Side-chain changes in a minibinder against a Smittium culicis polymerase

The target is the RNA-directed DNA polymerase from mobile element jockey of Smittium culicis, possibly represented here by a single domain.

Target sequence: MGISLIPTIIKLLAKIVATKLAAIDIKYKLIAKEQAGFRNFEECVAQATTLYEFARRRKIKNLQTWICFVDYSKAYDRVPHMALTHKLLSIGIGGKLLNVISGMYYDPKISVRINDEISESSEYHCGVRQGCPTSPILFDLYINDIFSDVLGVGVPSIPNRISGLLYADDAVVLVDSAQNLQISLYVISTWSDAWEMAVNAFKCAIIAINYDDAVEMTLQRQTIRTADNYTYLSFIMNSK

Starting sequence of the 70-residue minibinder: SRRLARRIRRVERRLNRHHAEAMAVDRRLIASDGDSEDDAADEARFRELGRLLREDVRELRRLREERDRQ

Backbone model:
């Protein structure tokens, strides 16, 4: 049984696991409806349009809307495997399926083959492989609760408050005041620290609608400033 | 209701107190050289304030959703 066949078998196993996780998500609705990452281009357009529509509806009502675009540095490479396992267990993914997922990441030979970009198998303790069929849904499950404790905004004609939008590792926070934004950024800072996600503040931005002054806020002890515009999923968002 | 409105205001005041302390701790951590025992205490306090903010936000969201259904 040649080691040259292992990559093909592992990729098939990864596809089977991804299919099973997708089925579980459909049945139990694990991934938030606001997450559109790792989907086709039409879902990317839909997500950007959704953000624009939320902002537009509030602007027409002359409401302040504070939007923070959060960017994570090397998000896929930084997911600790122990933390991923813990999070999967906490949402009810356990037993044989968790054992298979754990084997894919904790077995050094399997881990190297799944994560071709990480060549040091004995030191591989974090990251999900971008080319692996399981990595998109695993990442979506990993980041899924980032907005659980964000105040959010009310949007006209939408019954539930909206805290944010997700497109893979691109997180967008929506709140109704500068103070509520900083509070939410502190909550997200502690979430990011706990799950070992590092903010890239240089790529973050705050868009404030119906508020004229520039402001400065912090996220993971890094400064983020208001901007007049920001490109979100290839679409330009602006404060006007 | 008046009772619901009072509960919302109480939670908002608690949230504001936790926010003010979090901001003060954050400012100390940003200003620090990163090599004192005071930094370890401030980091621990900031984590705890993150938990407290999360609890306050969770309760405030619940109460505001209840209000909006009325």
């Amino acid at each position: 049984m040649g080691i040259s066949l292992i990559p093909t078998i592992i990729k098939l196993l990864a596809k089977i696991v991804a299919t099973k996780l997708a089925a579980i998500d459909i049945k139990y609705k694990l991934i938030a409806k606001e997450q559109a990452g790792f989907r086709n281009f039409e879902e990317c357009v839909a997500q950007a349009t959704t953000l624009y529509e939320f902002a537009r509806r509030r602007k027409i009502k002359n409401l302040q809307t504070w939007i923070c675009f959060v960017d994570y540095s090397k998000a896929y490479d930084r997911v600790p495997h122990m933390a991923l396992t813990h999070k999967l267990l906490s949402i009810g993914i356990g037993g044989k399926l968790l054992n298979v997922i754990s084997g894919m990441y904790y077995d050094p030979k399997i881990s190297v083959r799944i994560n071709d970009e990480i060549s040091e198998s004995s030191e591989y303790h974090c990251g999900v492989r971008q080319g692996c069929p399981t990595s998109p849904i695993l990442f979506d499950l990993y980041i899924n609760d980032i907005f659980s404790d964000v105040l959010g905004v009310g949007v006209p004609s939408i019954p539930n408050r909206i805290s944010g939008l997700l497109y893979a590792d691109d997180a967008v926070v929506l709140v109704d005041s500068a103070q509520n934004l900083q509070i939410s950024l502190y909550v997200i800072s502690t979430w990011s620290d706990a799950w070992e996600m590092a903010v890239n503040a240089f790529k973050c931005a705050i868009i404030a609608i119906n508020y004229d002054d520039a402001v400065e806020m912090t996220l993971q002890r890094q400064t983020i400033r208001t901007a007049d515009n920001y490109t979100y999923l290839s679409f330009i968002m602006n404060s006007k | 209701s008046r009772r619901l409105a009072r509960r919302i205001r109480r939670v908002e005041r608690r949230l504001n107190r936790h926010h003010a302390e979090a901001m003060a701790v954050d400012r100390r951590l940003i200003a620090s050289d990163g090599d004192s025992e005071d930094d370890a205490a401030d980091e621990a306090r900031f984590r705890e304030l993150g938990r407290l903010l999360r609890e306050d936000v969770r309760e405030l969201r619940r109460l505001r959703e209840e209000r909006d259904r009325q």

All structures and outcomes described here are computed predictions, and none has been confirmed by experiment.

1. L53Y, in the binder's second helix, brings a large predicted loss of binding. In the starting design, which serves as the parent, L53 rests against target Y186. With tyrosine in its place, the binder can no longer be positioned reliably on the target. A plausible reading is that the larger ring and its polar hydroxyl fit poorly in a space that suits leucine. L53 stays.

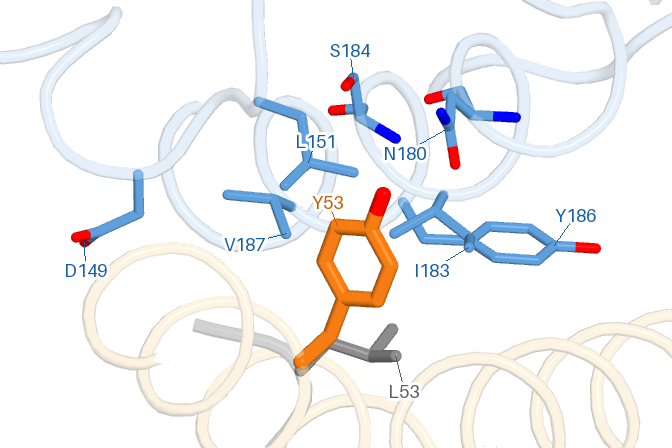
L53Y is overlaid on the parent's pose, with the old side chain in gray, the new one in orange and nearby target residues, including I183, Y186 and V187, in blue. Dashes in these pictures mark polar contacts in a single prediction; the description keeps to bonds found in a majority of the models.

2. With H19F, in the first helix, computed binding goes up. The histidine lies against Q179, I183 and Y186 along a target helix, and phenylalanine keeps these contacts while also reaching target Q182. A slightly larger, nonpolar ring probably covers this stretch better, matching the isoleucine, the tyrosine ring and the carbon portions of the glutamines. This design becomes the parent.

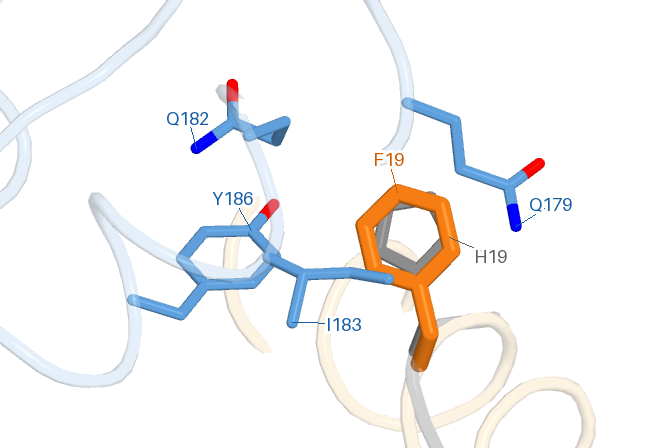
H19F is shown with target Q179, Q182, I183 and Y186.

3. D26T is predicted to diminish binding sharply. D26, on the binder's first helix, forms hydrogen bonds with target Y186 and T218 and also nestles against that tyrosine. The threonine design has no dependable binding mode. Although threonine can form hydrogen bonds, its neutral hydroxyl sits closer to the backbone and may be unable to bridge the partners that the carboxylate reaches. The change is discarded.

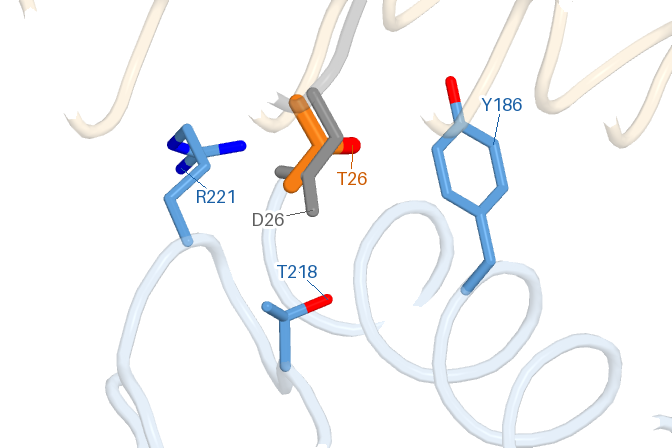
D26T is shown with target Y186, T218 and R221.

4. A22S is expected to reduce affinity. Both alanine and serine at this first-helix position touch target Y186, but in the serine design binder F46 loses its contact with target T190. The added hydroxyl may be costly to bury beside the aromatic ring, or it may nudge the binder out of its best fit. The parent keeps A22.

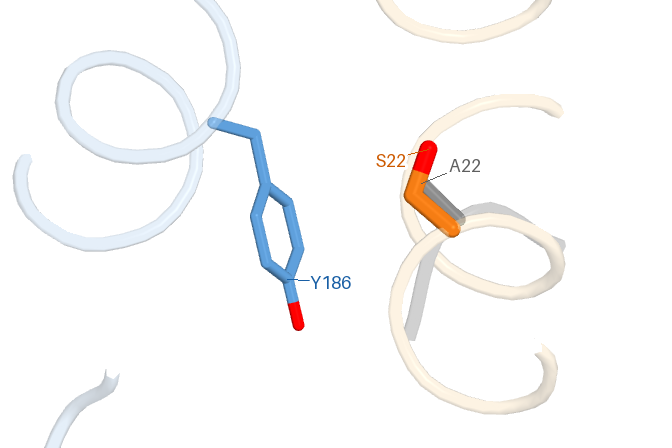
A22S is shown beside target Y186.

5. E43F, in the second helix, yields a predicted gain. The glutamate only grazes target R221, whereas phenylalanine settles against it, and binder F46 picks up a contact with target S189. An acid might seem the natural partner for arginine, but the parent shows no salt bridge here. An aromatic ring can lie along an arginine's carbon chain or flat charged group, which may explain the advantage. F43 is carried forward with F19.

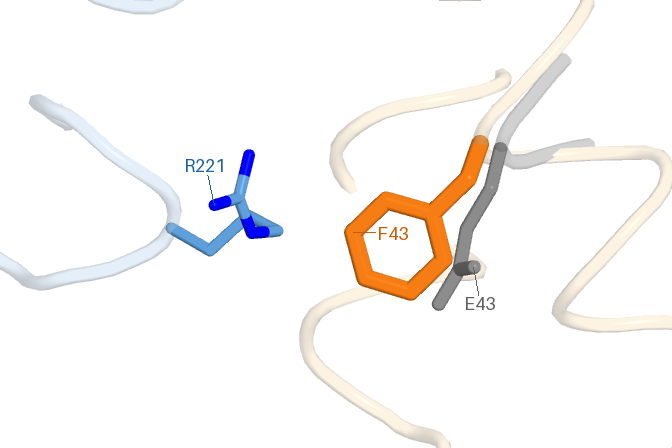
E43F is shown beside target R221.

6. F19H restores the original histidine, and computed binding goes down. The contact with target Q182 disappears, while those with Q179, I183 and Y186 remain. This mirrors design 2 and indicates that the predicted preference for phenylalanine persists when F43 is present. F19 is retained.

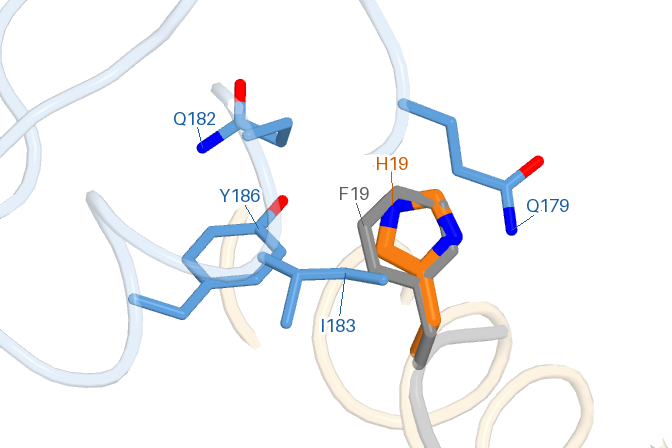
F19H is shown with target Q179, Q182, I183 and Y186.

7. L53A is expected to reduce affinity greatly. The parent's leucine meets target Y186, but the alanine design yields no trustworthy arrangement of the complex. Trimming the side chain to a methyl group presumably removes needed hydrophobic surface. Taken with L53Y, this suggests that the position can be underfilled as well as overfilled. The parent is unchanged.

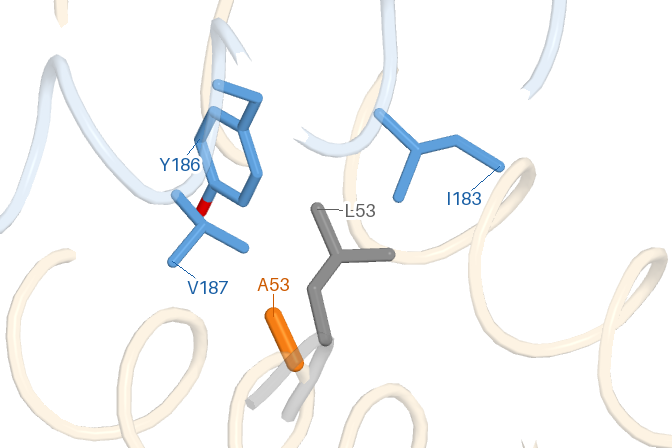
L53A is shown with target I183, Y186 and V187.

8. For L53D, computed binding falls steeply. Once more the placement of the binder is too uncertain to say what becomes of the contact with target Y186. Aspartate branches at the same carbon as leucine, but it would bring a charge into largely nonpolar surroundings, where shedding water is likely to be expensive. Leucine is kept.

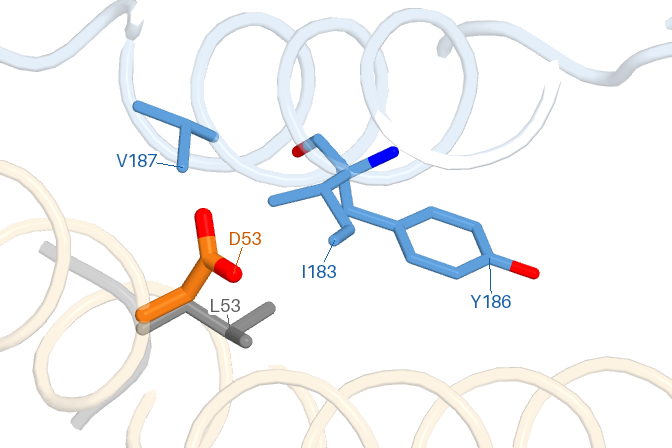
L53D is overlaid on the parent's pose, with target I183, Y186 and V187.

9. V11T leaves predicted binding essentially where it was. Neither valine nor threonine at this first-helix position makes a persistent contact with the target. Exchanging a methyl group for a hydroxyl appears to matter little away from the interface. The change is not adopted.

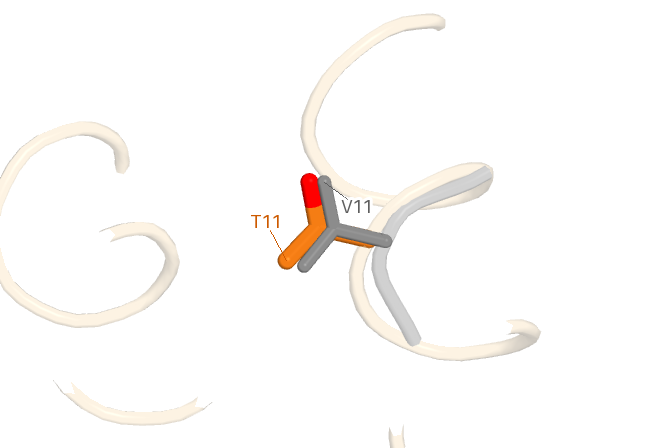
V11T is shown with no target residue near enough to be drawn.

10. L53V produces a large predicted loss. Valine preserves the hydrophobic character of the leucine that meets target Y186, yet the binder again lacks a well-defined position. Valine is shorter and less favorable in a helix, and either property could contribute. With tyrosine, alanine and aspartate also faring badly, the site seems to need leucine's reach and shape as well as its nonpolar chemistry. L53 remains.

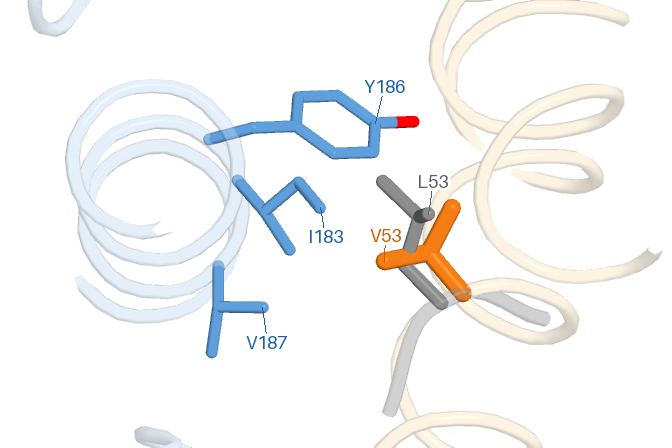
L53V is shown with target I183, Y186 and V187.

11. D26A is predicted to diminish binding severely. Alanine cannot make the aspartate's side-chain hydrogen bonds to target Y186 and T218, and no reliable complex emerges. Because alanine is very comfortable in helices, the missing carboxylate is a likelier common explanation for D26A and D26T than a weakened helix. D26 is retained.

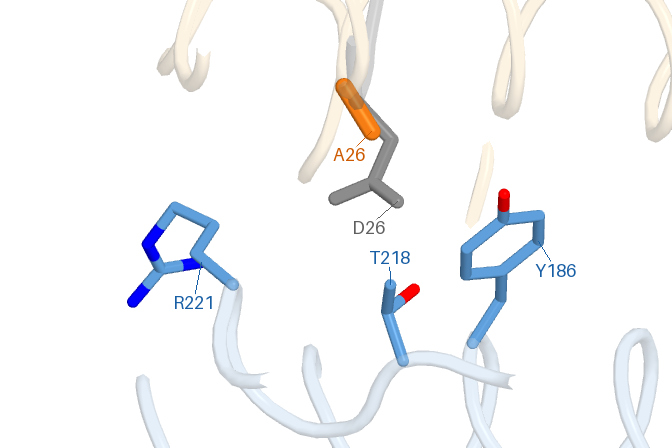
D26A is overlaid on the parent's pose, with target Y186, T218 and R221.

12. R64L, near the end of the second helix, is expected to enhance affinity. The parent's arginine only brushes target L151, and in the starting design it sits near the like-charged target R161. Leucine instead lies against R161. Nearby, binder L60 regains contact with target L151, while binder R61 gives up L151 and a hydrogen bond to the target S148 backbone, now leaning on R161 and bonding to its backbone. Removing a positive charge may let this end of the helix sit better against the target loop. The new parent carries H19F+E43F+R64L.

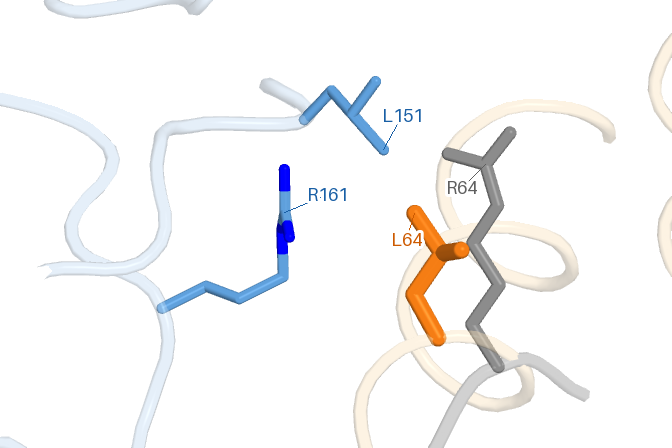
R64L is shown with target L151 and R161.

13. G50K sends computed binding far down. The glycine, in the second helix, makes only glancing contact with target T190. Lysine reaches target Y186, but binder L29 and I30 both lose target R221, and binder F46 loses T190. The long side chain probably acts as a wedge, gaining a local contact at the expense of the surrounding fit. The parent keeps G50.

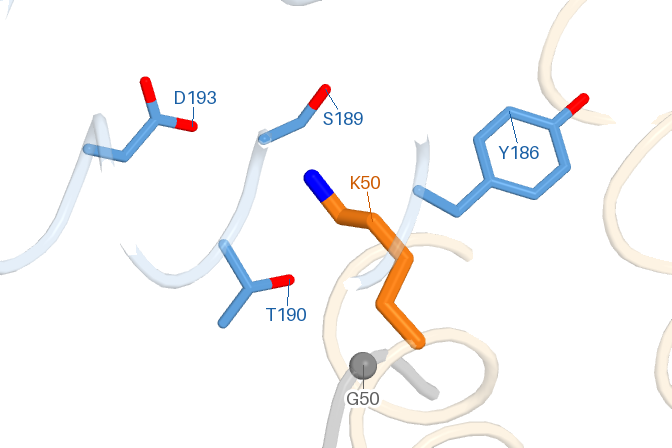
G50K is shown with target Y186, S189, T190 and D193.

14. R54H results in a predicted loss. From the second helix, the arginine extends along target D149 and V187 and forms a hydrogen bond with T190. Histidine touches and hydrogen-bonds to D149 but reaches neither V187 nor T190. Binder F46 also loses T190, and binder E65 loses its hydrogen bond to the target R161 backbone. The shorter side chain seems unable to span the target's loop and helix as arginine does, so R54 stays.

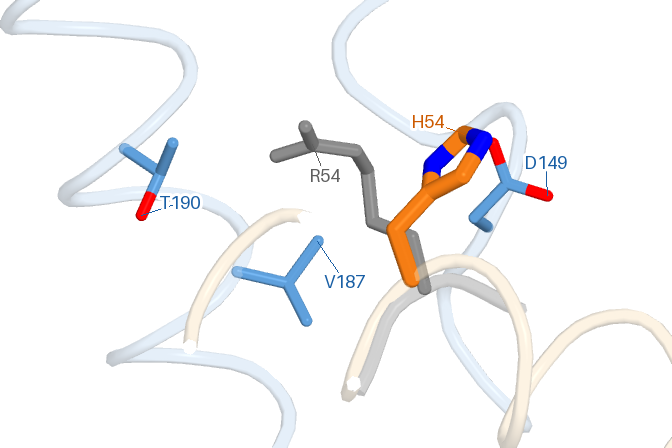
R54H is shown with target D149, V187 and T190.

15. L64F makes no appreciable difference to computed binding. Phenylalanine keeps the contact with target R161 and adds one with L151. However, binder R61 and E65 no longer rest against R161, and E65 loses its hydrogen bond to that residue's backbone. These gains and losses may roughly cancel, and the parent keeps L64.

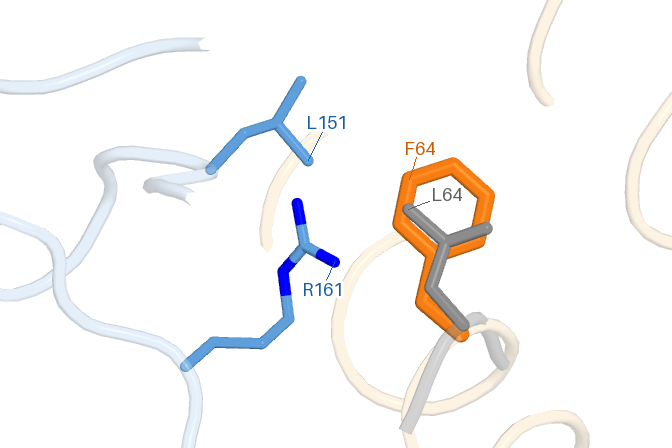
L64F is shown with target L151 and R161.

The best design overall is design 12, H19F+E43F+R64L, which has a confidently modelled interface and a large predicted gain in binding over the start.

Final sequence: SRRLARRIRRVERRLNRHFAEAMAVDRRLIASDGDSEDDAADFARFRELGRLLREDVRELRRLLEERDRQ

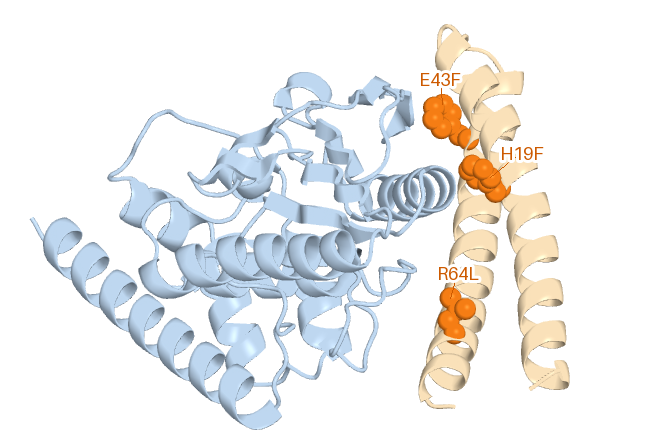
The whole final complex is shown with the target in pale blue, the binder in pale orange and the side chains of H19F+E43F+R64L as orange spheres.

The predictions favor a binder that closely surrounds target Y186, using F19, A22, M23 and D26 from the first helix and F46 and L53 from the second. Among the residues tried, they strongly prefer leucine at 53 and a hydrogen-bonding aspartate at 26. They also favor a nonpolar aromatic ring at 19, a small nonpolar side chain at 22 and a long arginine at 54 that links target D149 with V187 and T190. Other modelled contacts, such as those of M23 and F46 and the salt bridge from binder R58 to target D149, are not tested by direct changes.

Toward the edges of the interface, the predictions favor hydrophobic side chains against the target's arginines: phenylalanine at 43 for R221, and leucine or phenylalanine at 64 for R161. They disfavor arginine at 64, lysine in place of the glycine at 50, more polar residues at 19 and 22, histidine at 54, loss of the carboxylate at 26, and shorter, charged or bulkier replacements for L53.